# Mutating a nanobody against a GIY-YIG domain-containing protein

The target is a GIY-YIG domain-containing protein from Chlorobium phaeobacteroides.

Target sequence: METSESTGPCSLYILYSEEADRYNAGISRDPYRRLVFHNSMERGFTSRYRPWKLLYVKEYPSRIEAQRAEKKVKSWKSRKMTEKVIKGELSV

Starting nanobody, numbered sequentially along the chain: QVQLVESGGGLVQAGDSLRLSCAASGRTSRILVMAWFRQAPGKEREFVAAIILFNGLTYYADSVRGRFTISKDNAKNTVNLRMNSLKSEDTAIYYCAARLFITVDPFDPEDDYNYWGQGTQVTVSS

Every structure and binding outcome here is a computed prediction, not an experimental measurement.

## Step 1: I102V

I102V, in CDR3, is predicted to be advantageous. The original isoleucine packs against target Y32 and L35 on a helix and target L54 on a strand, and its backbone hydrogen bonds to that of L54. Valine keeps all of this with one carbon fewer. The contacts alone don't explain the gain, though a smaller hydrophobic side chain may fit more easily between helix and strand. This design becomes the parent.

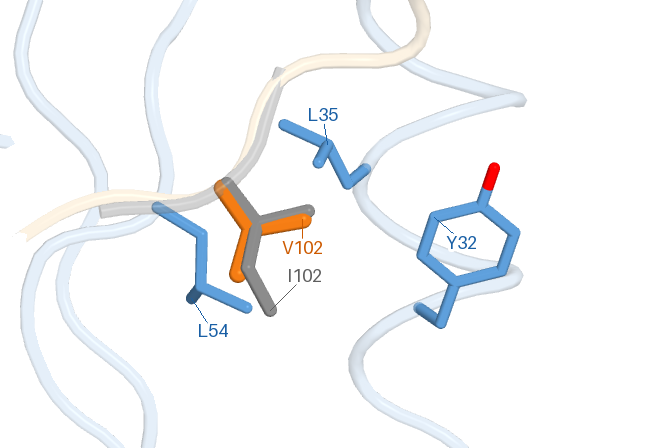
I102V beside target Y32, L35 and L54, with the old side chain in gray, the new one in orange and target residues in blue. These views use one predicted model apiece and draw its polar contacts as dashes; the discussion ignores those that don't recur across predictions.

## Step 2: F107Y

The prediction for F107Y is that it is tolerated, with no real change. Neither aromatic ring makes a lasting contact with the target from this CDR3 position, so the added hydroxyl has no evident partner there. The parent keeps F107.

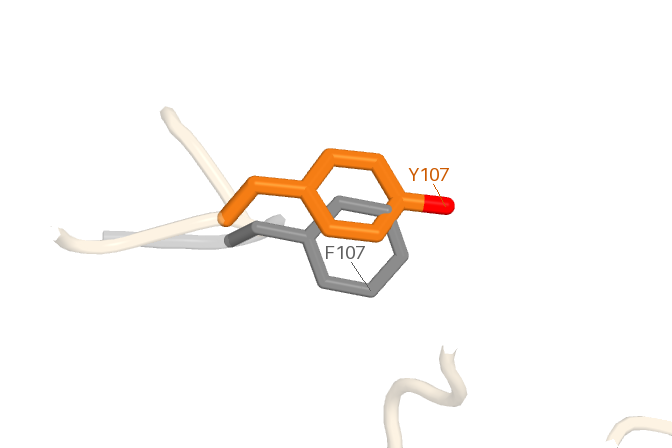
F107Y, with no target residue near enough to show.

## Step 3: D105G

Removing a CDR3 side chain with D105G is predicted to be advantageous. Neither the aspartate nor the glycine touches the target consistently, so any effect is probably indirect. Glycine removes a negative charge and allows more backbone conformations, which might help neighboring V104 settle against the target helix. G105 is carried forward.

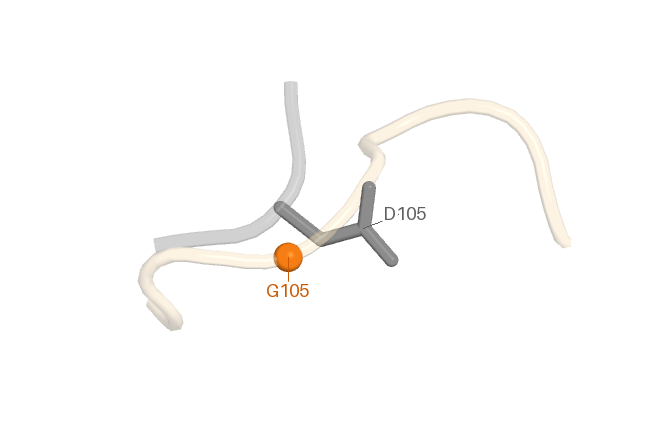
D105G, with no target residue within drawing range.

## Step 4: M34T

M34T, in CDR1, is predicted to be tolerated, performing much like the parent. Position 34 has no steady contact with the target as either residue. Elsewhere, the hydrogen bond from binder Y59 to target Y32 disappears at no apparent cost, suggesting that the design can manage without it. M34 stays.

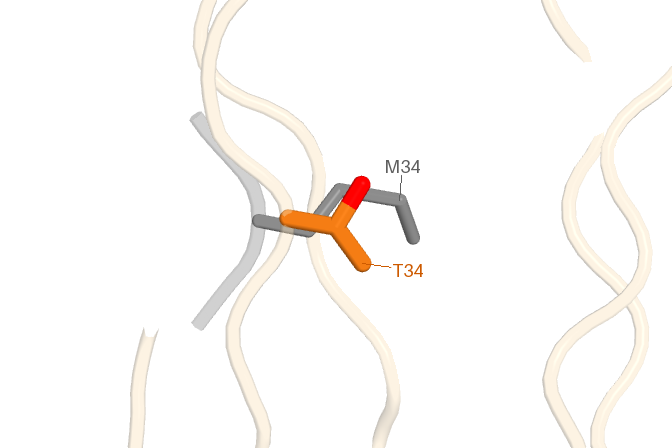
M34T, shown without target residues because none lies close by.

## Step 5: L100Y

L100Y comes out as tolerated, leaving predicted binding about where it was. This CDR3 leucine only grazes target L54 and L55, and tyrosine does the same. The position evidently has room for a ring, but the extra bulk adds no substantial packing. The parent retains leucine.

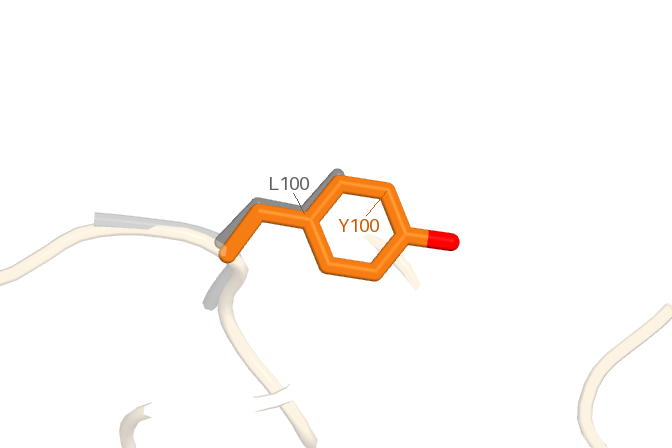
L100Y, with no target residue close enough to appear.

## Step 6: R27W

Replacing a CDR1 arginine through R27W is predicted to be tolerated, without a clear gain. Arginine brushes target K87 and E89, where a helix gives way to a loop, while tryptophan brushes only K87. Trading a positive charge for a large ring probably matters little because both contacts are so marginal. The mutation is not kept.

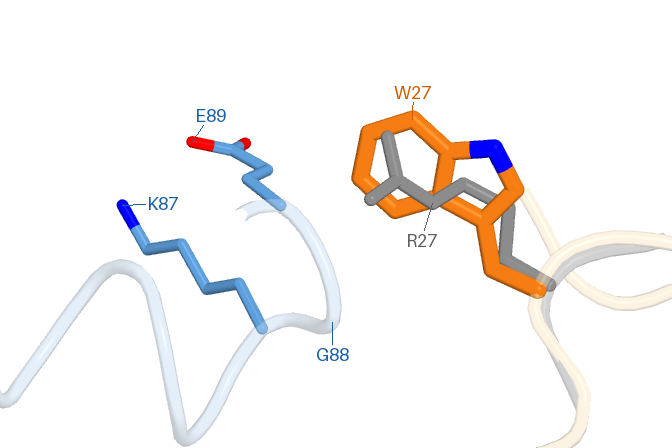
R27W near target K87, G88 and E89.

## Step 7: L57R/F107Y/N114D

Together, L57R/F107Y/N114D are predicted to be advantageous. In CDR2, arginine takes over leucine's packing against target Y32. That is a reasonable match, since arginine's long side chain and flat, charged tip can lie along an aromatic ring. In CDR3, Y107 now lightly touches the same tyrosine, while position 114 stays out of contact.

The interface also sheds some packing: binder L32 leaves target L54, and binder T103 leaves target K53. No single mutation can take the credit. F107Y was neutral alone on an earlier parent, and the other two are untested separately. All three pass into the new parent.

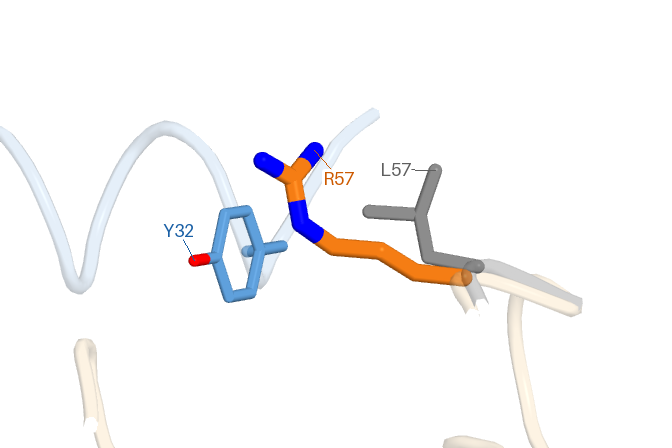
L57R next to target Y32.

## Step 8: Y59I

Y59I, in CDR2, is predicted to be tolerated, roughly matching the parent. Tyrosine hydrogen bonds to target Y32, whereas isoleucine has no polar side-chain group and makes no steady contact. As in step 4, the bond appears dispensable, perhaps because water can satisfy the same groups. With nothing gained, Y59 remains.

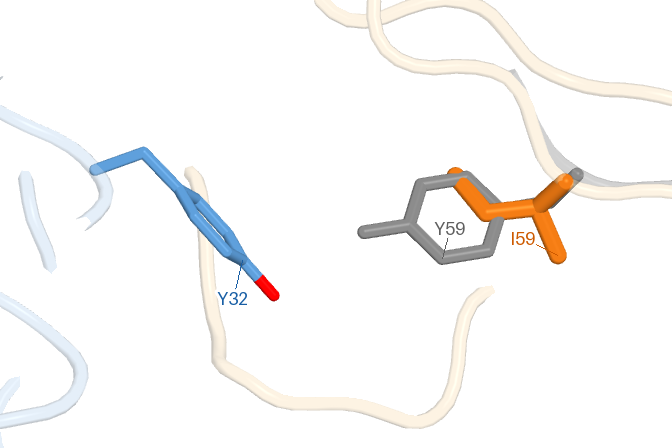
Y59I alongside target Y32.

## Step 9: L32I

The conservative-looking L32I is predicted to be severely damaging. Binder L32, in CDR1, packs against L55 on the target strand, and isoleucine does too. Binder R27 even gains a salt bridge to target E89, so the contacts don't account for the drop. One possibility is that this spot needs leucine's particular shape, since isoleucine branches closer to the backbone. The parent keeps L32.

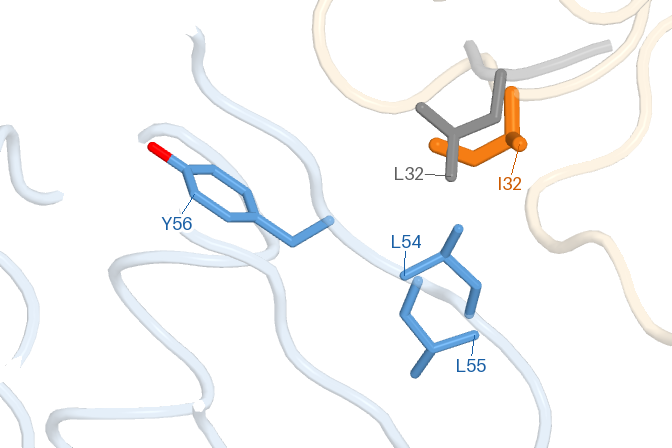
L32I by target L54, L55 and Y56.

## Step 10: I52K

For I52K, in CDR2, the predicted effect is strongly damaging. Lysine still packs against target Y32, as isoleucine did, but binder R57 loses its packing on that ring and binder Y59 loses its hydrogen bond. Binder L32 regains contact with target L54. A flexible, charged residue may disturb the cluster around Y32, particularly with the positive R57 nearby. Isoleucine is retained.

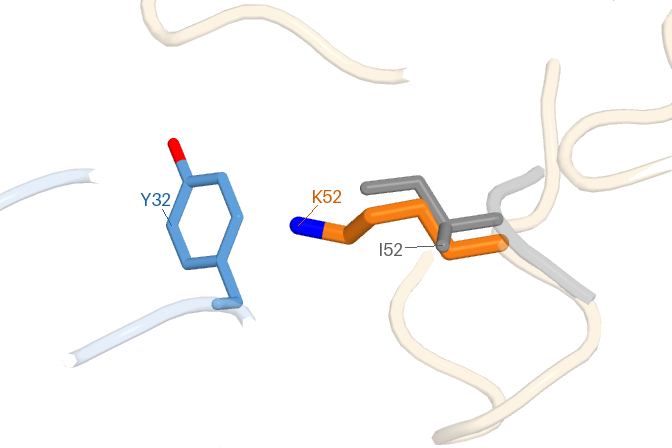
I52K against target Y32.

## Step 11: L100V

L100V is predicted to be highly damaging. Leucine only skims target L54 and L55, yet with valine the model can no longer place the nanobody confidently. Such slight contact is unlikely to explain so large a loss. Given that tyrosine was accepted, valine may be too short or branch too near the backbone to support the CDR3 loop. It is discarded.

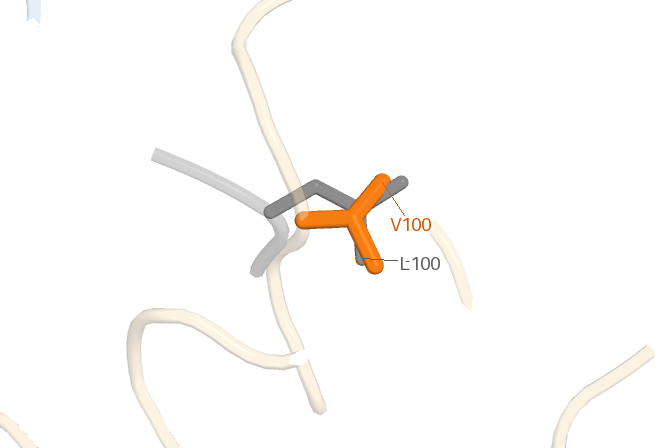
L100V overlaid on the parent's pose, with no target residue near enough to draw.

## Step 12: Y59W/L100P/F101K

The combination Y59W/L100P/F101K is predicted to be very damaging. In the parent, Y59 hydrogen bonds to target Y32, L100 grazes the strand, and F101 packs against target K53. The variant has no reliable pose to compare with these.

Each change has a plausible cost. Tryptophan adds bulk, proline constrains the backbone close to V102's hydrogen bond, and lysine could put a positive charge beside target K53. Their effects can't be separated, and none is kept.

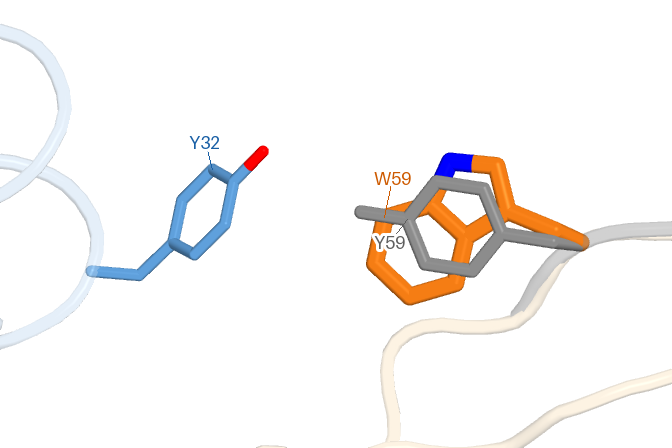
Y59W overlaid on the parent's pose, near target Y32.

## Step 13: L32S

L32S is predicted to be heavily damaging. Binder L32 packs against target L55, but the serine variant yields no trustworthy binding pose. A small polar side chain is a poor substitute on a hydrophobic surface. Since isoleucine also fared badly, the position seems to need both leucine's nonpolar bulk and its shape. The parent is unchanged.

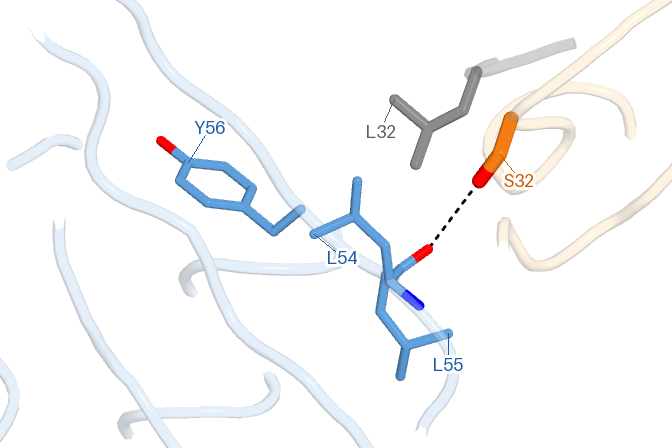
L32S with target L54, L55 and Y56.

## Step 14: L100I

With L100I, the prediction is sharply damaging. Isoleucine grazes target L54 and L55 just as leucine does. Binder R30 gains a hydrogen bond to the backbone of target I86, and binder L32 picks up packing on target L54, so lost contacts are not the explanation.

Comparing substitutions is more informative. Isoleucine and valine both branch at the beta carbon, while leucine and tyrosine do not. As isoleucine matches leucine in size, that branching is the likelier problem, perhaps through its effect on the shape of CDR3. L100 stays.

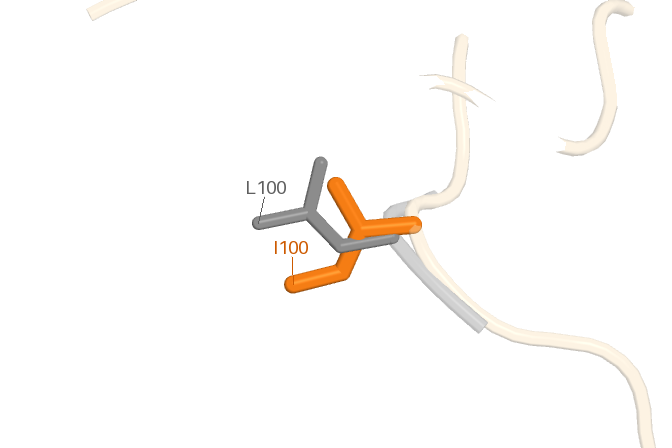
L100I, with no target residue in drawing distance.

## Step 15: S29T

S29T, in CDR1, is predicted to be tolerated, making little difference. Serine lightly touches target K87 and G88, and threonine touches only G88. At this edge of the interface, an extra methyl group seems to have little to pack against. The parent keeps serine.

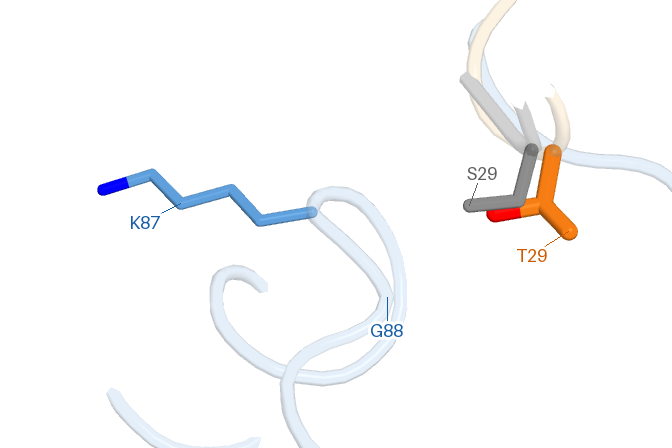
S29T near target K87 and G88.

## Step 16: F101Y

Adding a hydroxyl with F101Y is predicted to be tolerated, on a par with the parent. Phenylalanine packs against target K53, and tyrosine keeps that contact while also reaching target L55. Either ring can plausibly rest along the hydrocarbon part of the lysine. The added contact brings no clear benefit, so F101 remains.

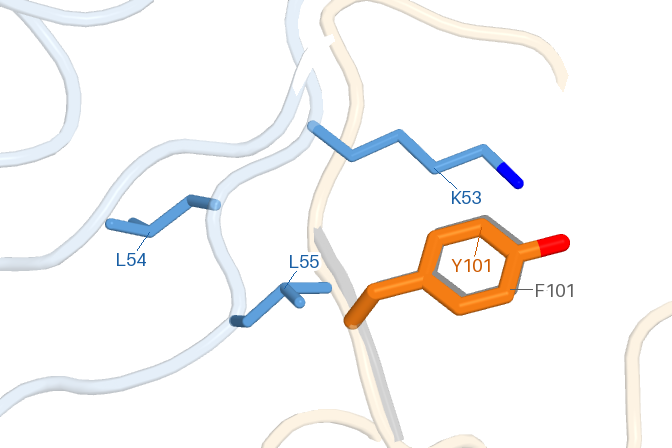
F101Y beside target K53, L54 and L55.

## Step 17: F54V/N55D/V102L

F54V/N55D/V102L is predicted to be badly damaging. In CDR2, binder F54 spans helix and strand, packing against target P31, Y32, L54 and V57. Valine reaches only P31 and V57. Binder N55, which brushed target Y32, becomes an aspartate close to the like-charged target D30.

In CDR3, L102 preserves valine's packing and backbone hydrogen bond, and in CDR1, binder L32 gains contact with target L54. Lost aromatic packing and charge repulsion are plausible causes, but the larger residue at 102 can't be ruled out. All three mutations are dropped.

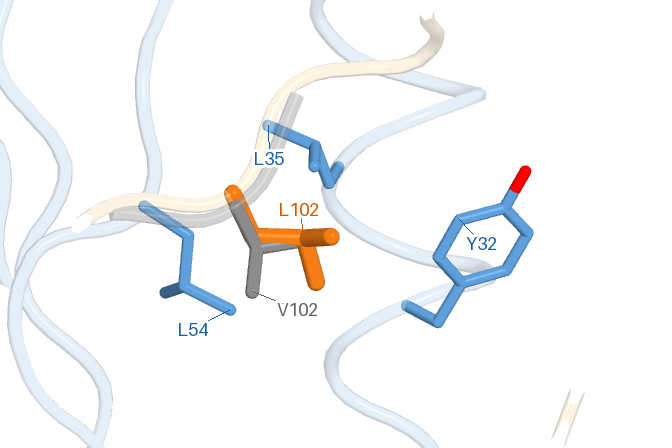
V102L among target Y32, L35 and L54.

## The resulting design

The best design is the one from step 7, carrying L57R/I102V/D105G/F107Y/N114D. It is predicted to be a large improvement on the starting nanobody, and its interface is modelled with confidence.

Final sequence: QVQLVESGGGLVQAGDSLRLSCAASGRTSRILVMAWFRQAPGKEREFVAAIILFNGRTYYADSVRGRFTISKDNAKNTVNLRMNSLKSEDTAIYYCAARLFVTVGPYDPEDDYDYWGQGTQVTVSS

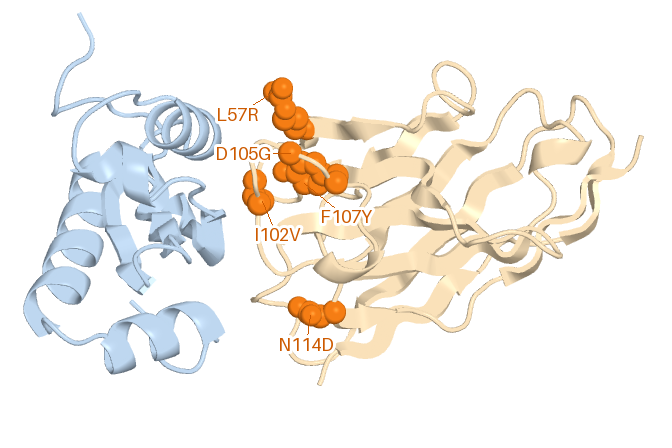
The final complex, with the target in pale blue, the nanobody in pale orange and side chains that differ from the start as orange spheres.

## What this target wants

The predictions favor a mostly hydrophobic binder surface covering the target's P31–N39 helix and K53–V57 strand. At the center, a compact valine at binder 102 packs between them and hydrogen bonds to the strand's backbone. Binder F54 bridges the same two elements with its ring, and V104 extends the packing to target V36 and N39.

Around target Y32, the favored arrangement is a nonpolar isoleucine at binder 52 and a long side chain at 57, where arginine arrives as part of a beneficial trio. The hydrogen bond from Y59 looks optional. Along the strand, the predictions favor leucine at binder 32 and either phenylalanine or tyrosine at 101, while binder R30 rests against target K87 at the edge. Positions with little or no contact also matter: glycine is preferred over aspartate at 105, and 100 takes leucine or tyrosine.

The predictions argue against beta-branched residues at binder 100, isoleucine or serine at 32, and lysine at 52. More tentatively, because these changes were only tried in groups, they discourage shrinking F54, placing an acidic residue near target D30, and using proline at 100 or lysine at 101.